# Fitting a nanobody to a HicB family antitoxin

This site on a type II toxin-antitoxin system HicB family antitoxin, from unclassified Quinella, mixes hydrophobic helix surfaces with polar groups. A binder must cover the former without stranding the latter away from hydrogen-bond partners. All structures and binding outcomes here are computed predictions, not assay measurements.

Target: MKYVYPAIFRKDKEMKDTWCVEFPDVAGAATYGYSLYEALEMAEDALNGIMVMWEDFKAGKSNLPMNNRIVEPTPIEQVKAEPDEFSTSAFVTLIKADTDAYRKLYLNND

Starting nanobody: QVQLQESGGGLVQAGGSLRLSCAASGNIADLGIMGWYRQAPGKEREFVAAITPKGNTMYADSVKGRFTISRDNAKNTVYLQMNSLKPEDTAVYYCASADSGYWGQGTQVTVSS

Predicted complex (target, then binder):
Amino acid sequence: MKYVYPAIFRKDKEMKDTWCVEFPDVAGAATYGYSLYEALEMAEDALNGIMVMWEDFKAGKSNLPMNNRIVEPTPIEQVKAEPDEFSTSAFVTLIKADTDAYRKLYLNND
Amino acid sequence: QVQLQESGGGLVQAGGSLRLSCAASGNIADLGIMGWYRQAPGKEREFVAAITPKGNTMYADSVKGRFTISRDNAKNTVYLQMNSLKPEDTAVYYCASADSGYWGQGTQVTVSS
């Protein structure tokens, strides 16, 4: 399936070119990268990973309950991004996921 | 088929640490998303942590900041470092391949007050 979620990117105060990423609507999908490009790649991977696990749980393919809070995407214009204690800047962007493509790359199909 | 074997469980005092290991063997093409789950007596199995092939980690709120999941793809092994353990962390801990449905047999973790 295809998903689009807002993510907040915060630039770390101390580590060169390091960005921390969180998803307000997808609990547990936080990530980071040592460049903006890497942080974007890691954010896509994080969103794909958690949505694959959620899909498998909902479809009964996994016997494991997911205790993650995944809700409908907040409209990007309603997401507020401010630096925290550990960051110098923050912004919001959209991250897309394609779980069908992701499964083909990493999952072994029987 | 894939076989998963957990190790590293045991008895520890509150505030202590344990490191769990999960070794994967068998017909392993490429391990996808790997996870740790736990089940306390009389409760449903709950998610603890997961890790993607690229190393993205996901944590249950109850363990965030205290537990760290990692993987060594060369050894086909996933680890769970558990710090600042609490009595409510007492459970059987299971390693699982979340995308393929393979499970380990579980390892008991007991945290005394």

Numbering is sequential along each chain, not by an antibody scheme. Initially, nanobody I33, F47, A50 and M58 surround target M53, while CDR2 meets target D45. Each step modifies the parent sequence, the best design so far.

## 1. A50V and A98V

With A50V in CDR2 and A98V in CDR3, predicted binding is about the same, so the parent sequence stays. V50 rests on target M53 as alanine did, while V98 finds no steady partner. Nanobody M58 gains target M66, without evident benefit.

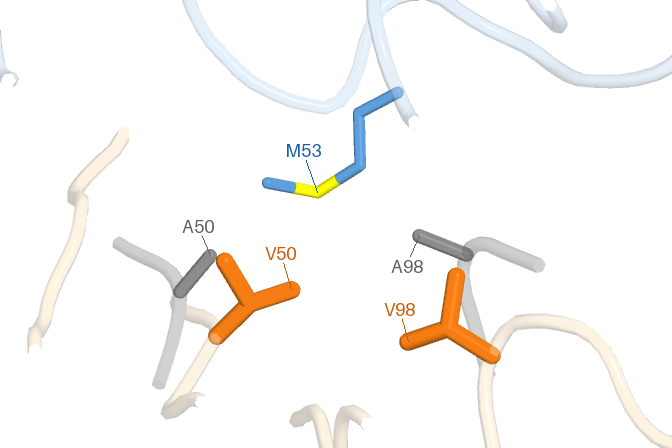
A50V and A98V near target M53, with old side chains gray, new ones orange and target residues blue. The close-ups each come from a single predicted structure, whose polar contacts are dashed; the discussion ignores those that don't recur across predictions.

## 2. T57F and M58S

The CDR2 pair T57F and M58S is expected to give a weaker binder and is dropped. F57 only grazes target G28. S58 hydrogen-bonds to target N68, which may not repay the loss of methionine's packing on target I50 and M53.

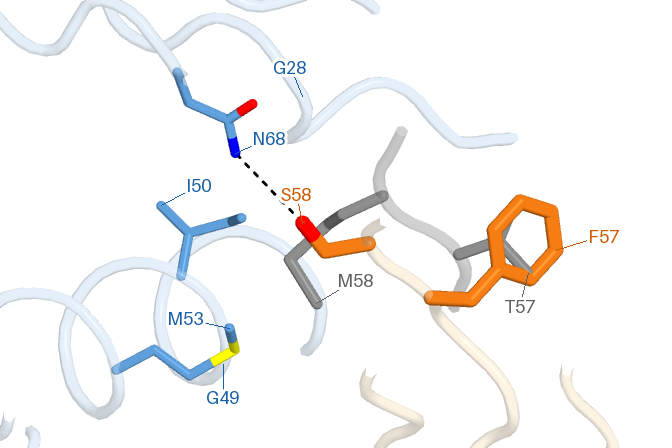
T57F and M58S with target G28, I50, M53 and N68.

## 3. D30R and N56Y

Combining D30R in CDR1 with N56Y in CDR2 yields a much weaker predicted binder, which is discarded. Nanobody D30 was peripheral, but N56 hydrogen-bonded to target T31, D45 and the M42 backbone. Tyrosine may be too large there, though the variant cannot be placed reliably enough to tell.

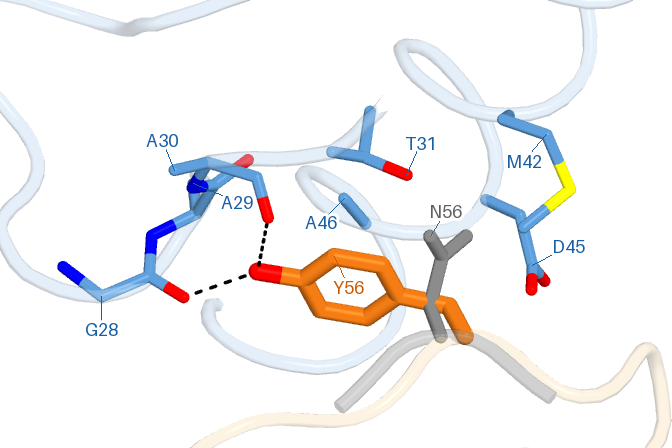
N56Y among target T31, M42, D45 and A46.

## 4. N27L and T52F

N27L in CDR1 and T52F in CDR2 leave expected binding essentially unchanged and are not kept. Nanobody position 27 remains marginal. F52 trades threonine's hydrogen bond with target D45 for packing on target A46, G49, I50 and M53, plausibly an even exchange.

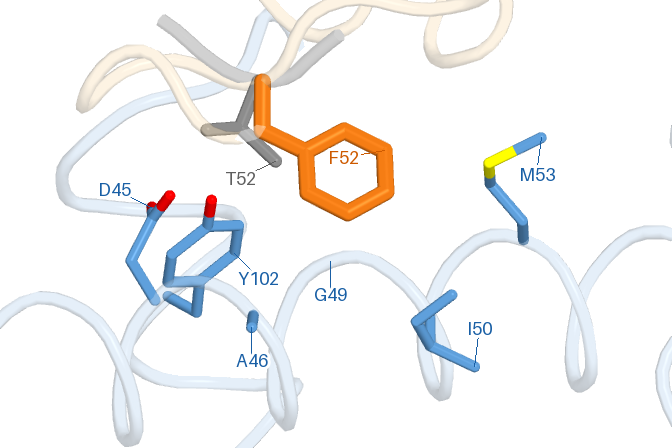
T52F with target D45, A46, G49, I50 and M53.

## 5. M58P

M58P alone is expected to make a stronger binder, and it enters the parent sequence. Proline keeps target I50 and exchanges target M53 for the loop residue G28. Nanobody I33, Y37 and F47 gain target L107, P65 and M66, respectively, suggesting that the compact ring lets the surfaces settle together.

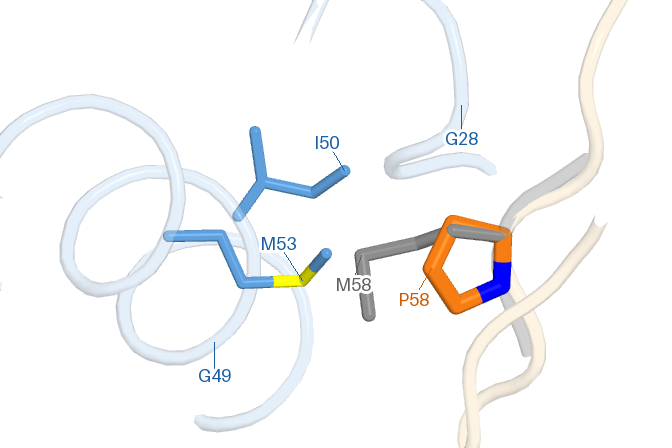
M58P beside target G28, I50 and M53.

## 6. P58T and D99Y

P58T with D99Y in CDR3 is expected to be a weaker binder and is set aside. T58 and Y99 add hydrogen bonds to the target backbone at G28 and Y106, respectively. However, nanobody I33 loses target L107 and nanobody F47 loses target M66, which may outweigh those bonds.

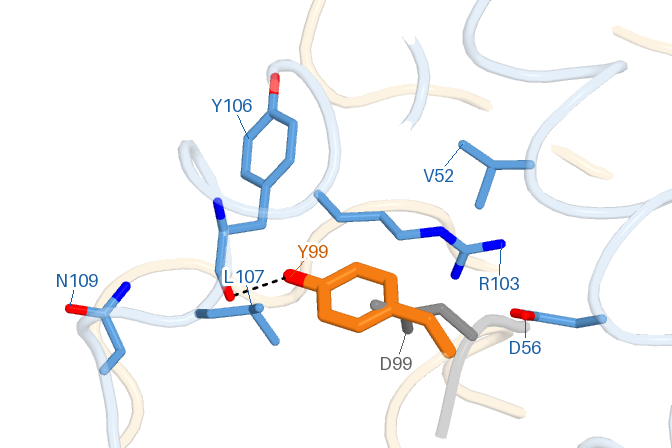
D99Y near target R103, Y106 and L107.

## 7. P58L and S97T

After P58L and the CDR3 substitution S97T, predicted binding is comparable, and the parent sequence stands. L58 lies against target M53 instead of G28 and I50, while T97 has no lasting contact. Gains and losses elsewhere appear to cancel.

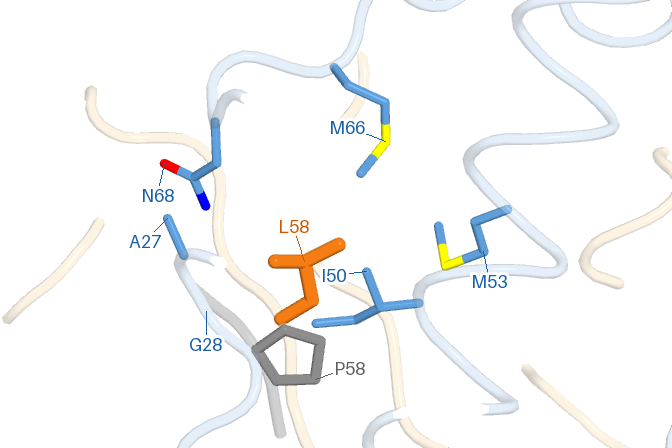
P58L with target G28, I50 and M53.

## 8. T52H and K54H

T52H and K54H in CDR2 are expected to produce a far weaker binder, so neither is retained. Both original residues engaged target D45, threonine by a hydrogen bond and lysine by packing. Replacing lysine also removes a positive charge near that acid, but without a dependable model the cause stays uncertain.

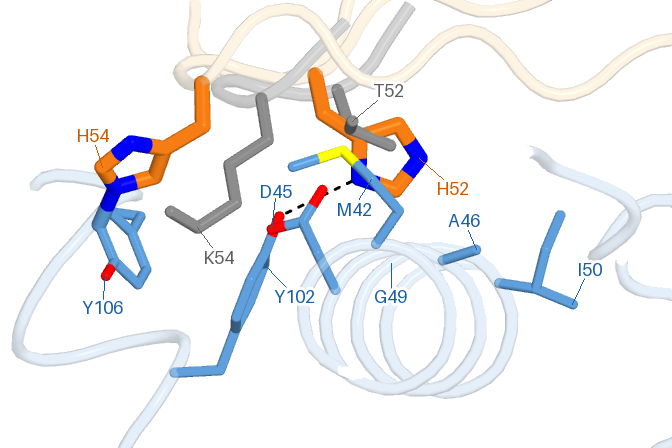
T52H and K54H around target M42, D45 and Y106.

## 9. L31S and G101L

L31S in CDR1 and G101L in CDR3 give a stronger predicted binder, and both are carried forward. Neither new residue touches the target steadily. Nanobody W103 gains target N63, and nanobody I33 loses target V52. These contacts do not explain the improvement or show which substitution matters.

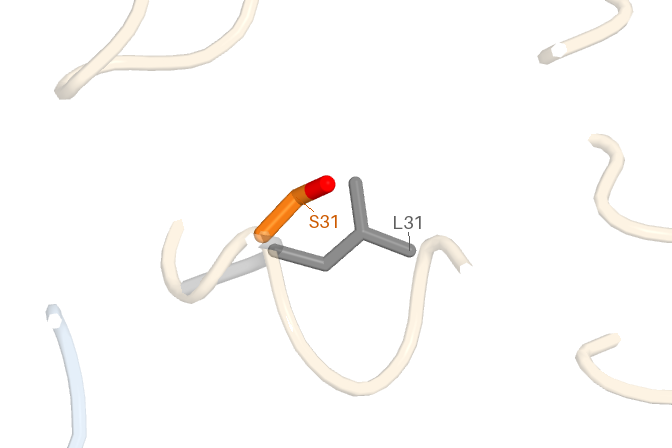
L31S, with no target residue close enough to draw.

## 10. N56S and D99M

The variant with N56S and D99M is expected to be a weaker binder and is not adopted. S56 hydrogen-bonds to target D45 and the A46 backbone but no longer reaches target T31 or M42, perhaps because it is shorter. Nanobody M99 merely brushes the target's C-terminal end.

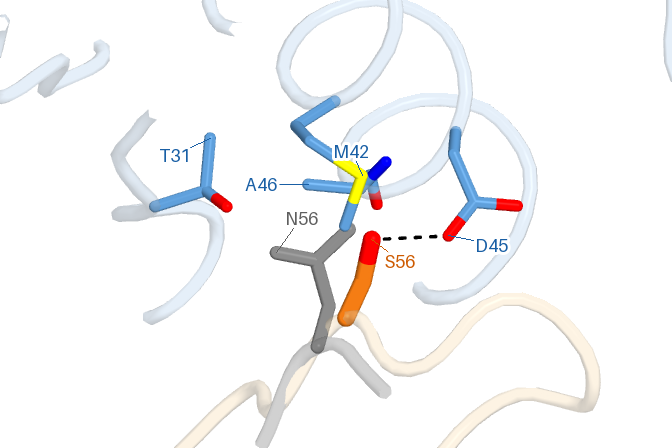
N56S with target T31, M42, D45 and A46.

## 11. G32I and S97R

G32I in CDR1 plus S97R weakens predicted binding greatly, leaving the parent sequence in place. Both larger side chains only skim the target, and nanobody I33 loses target M53. The added bulk may disturb this neighboring hydrophobic contact.

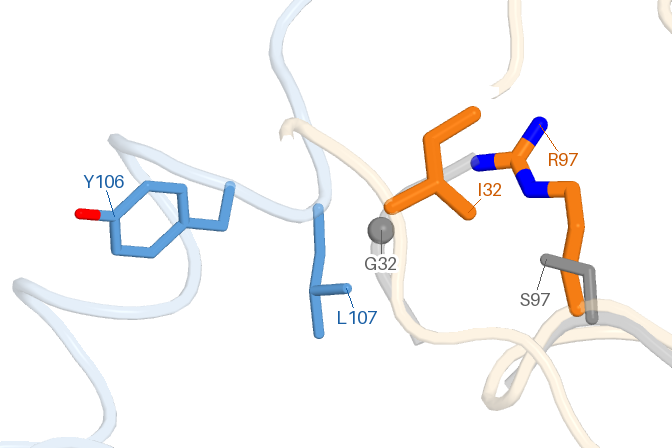
G32I and S97R near target Y106 and L107.

## 12. G32D and I33N

With G32D and I33N, the nanobody is expected to be a much weaker binder, and the pair is dropped. D32 finds no stable partner. N33 hydrogen-bonds to the backbone of target G49 but gives up isoleucine's packing on target G49 and M53, while nanobody P58 loses target I50. Polar groups seem poorly suited to this hydrophobic surface.

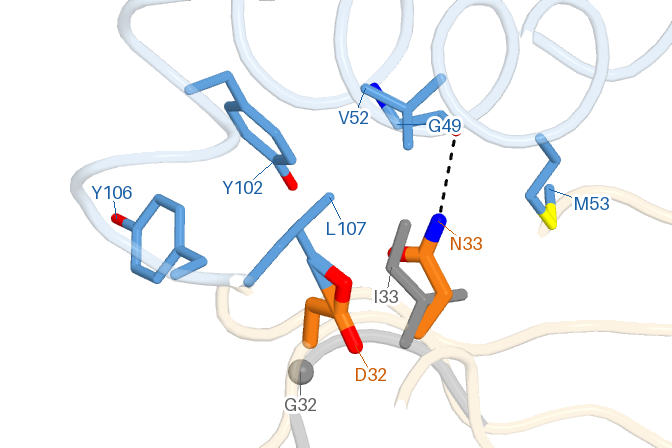
G32D and I33N with target G49, V52, M53 and Y106.

## 13. P58I and D99M

P58I and D99M together are expected to make a stronger binder, which becomes the parent sequence. I58 preserves contact with target G28 and I50. M99 now nestles among target V52, Y102, R103, Y106 and L107, a largely hydrophobic patch that aspartate hardly reached. Methionine missed this patch in step 10, so its fit seems to depend on context, and neither substitution earns sole credit.

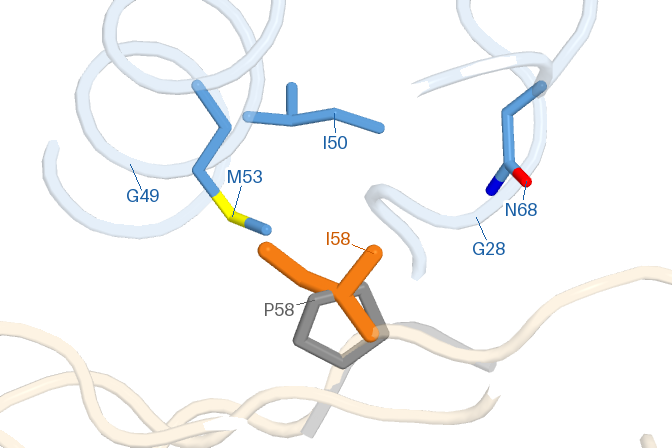
P58I beside target G28, I50 and M53.

## 14. N56G and S97A

N56G and S97A yield a far weaker predicted binder and are discarded. Lacking a side chain, nanobody G56 offers only a backbone hydrogen bond to target D45, while A97 makes no steady contact. The diminished polar network may be responsible, along with lost packing on target M53, P65 and M66.

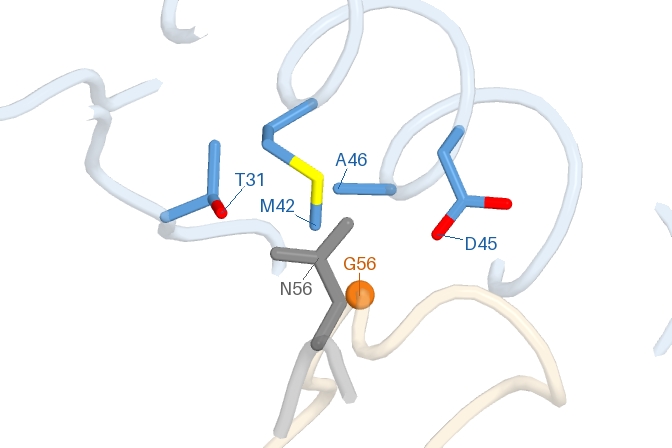
N56G with target T31, M42, D45 and A46.

## 15. N56Y and S97V

Pairing N56Y with S97V is expected to give a much weaker binder, so the parent sequence stays. As in step 3, no trustworthy arrangement emerges. The shared tyrosine, replacing asparagine's hydrogen-bonding amide, is the likelier cause, although neither step tests it alone.

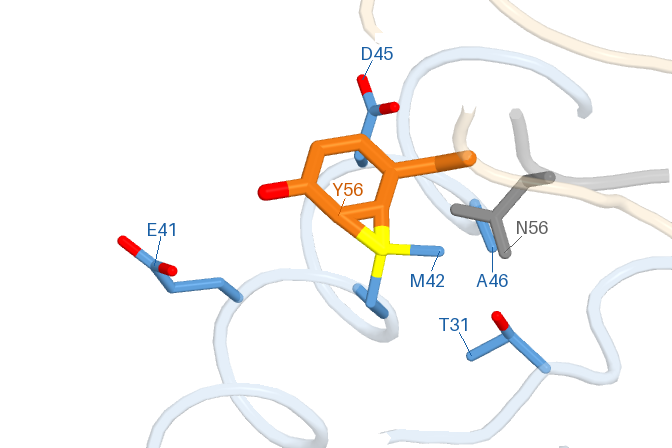
N56Y near target T31, E41, M42 and D45.

## 16. G55K and N56Q

G55K and N56Q in CDR2 sharply reduce expected binding and are not kept. K55 has no regular partner. Q56 still hydrogen-bonds to target T31 but only packs against target M42 and D45, suggesting that an extra methylene misplaces the amide.

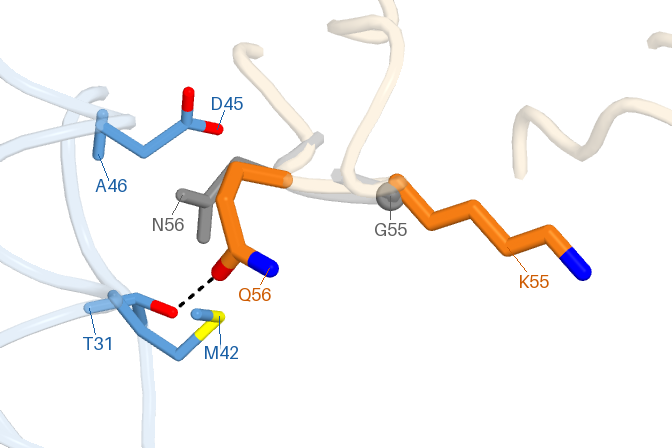
G55K and N56Q with target T31, M42 and D45.

## 17. D30Y and A98R

The D30Y and A98R variant is expected to be a far weaker binder and is set aside. Y30 has no steady contact, and R98 only grazes target M53, where alanine packed. The nanobody shifts, its I33 leaving target M53 and its framework leaving target P65. Arginine may be too bulky here.

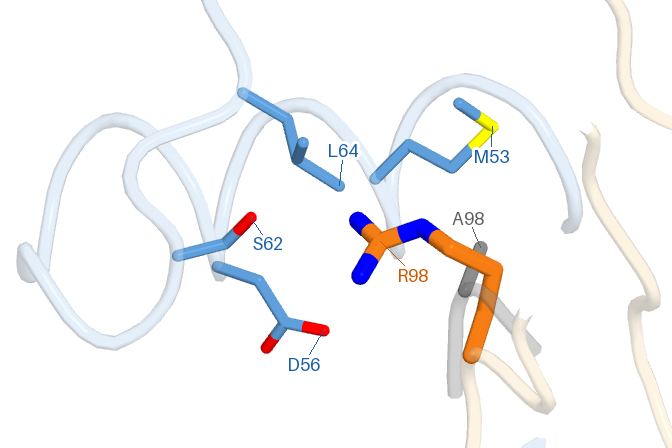
A98R near target M53, D56, S62 and L64.

## The resulting design

The best design comes from step 13 and carries L31S, M58I, D99M and G101L relative to the start. It is expected to be a far stronger binder than the starting nanobody, and its interface is modelled with confidence.

Final nanobody: QVQLQESGGGLVQAGGSLRLSCAASGNIADSGIMGWYRQAPGKEREFVAAITPKGNTIYADSVKGRFTISRDNAKNTVYLQMNSLKPEDTAVYYCASAMSLYWGQGTQVTVSS

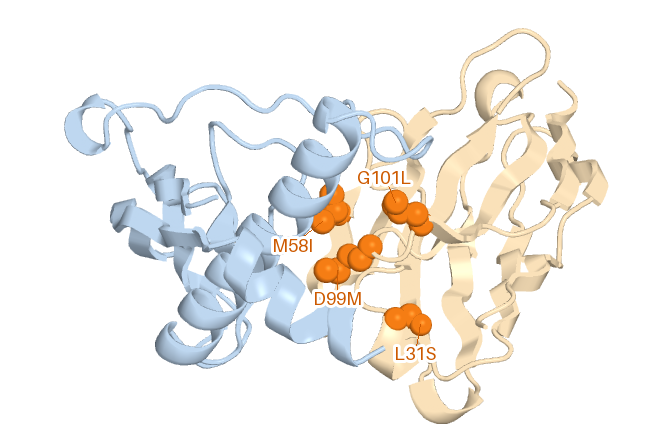
The final complex, with the target pale blue, the nanobody pale orange and substituted side chains as orange spheres.

## What this target wants

The predictions favor asparagine at nanobody position 56, bonding to target T31, D45 and the M42 backbone. Every variant replacing it fares worse, though each carries a second substitution. Nanobody T52 and K54 also meet target D45, although phenylalanine appears tolerated at 52.

Around this polar center, the predictions favor hydrophobic side chains: I33 and a small A98 against target M53, proline or isoleucine at 58 against target G28 and I50, and, alongside I58, M99 in the patch around target Y106. Framework Y37, R45, F47 and W103 cover the target loop around L64 to M66. Nanobody S31 and L101 are favored as a pair, for unclear reasons.

The models argue against bulky additions at nanobody 32 and 97 together, arginine at 98, paired histidines at 52 and 54, and polar replacements at 33 or 58, all judged from double substitutions. A new hydrogen bond is no assurance of stronger predicted binding when packing is lost with it.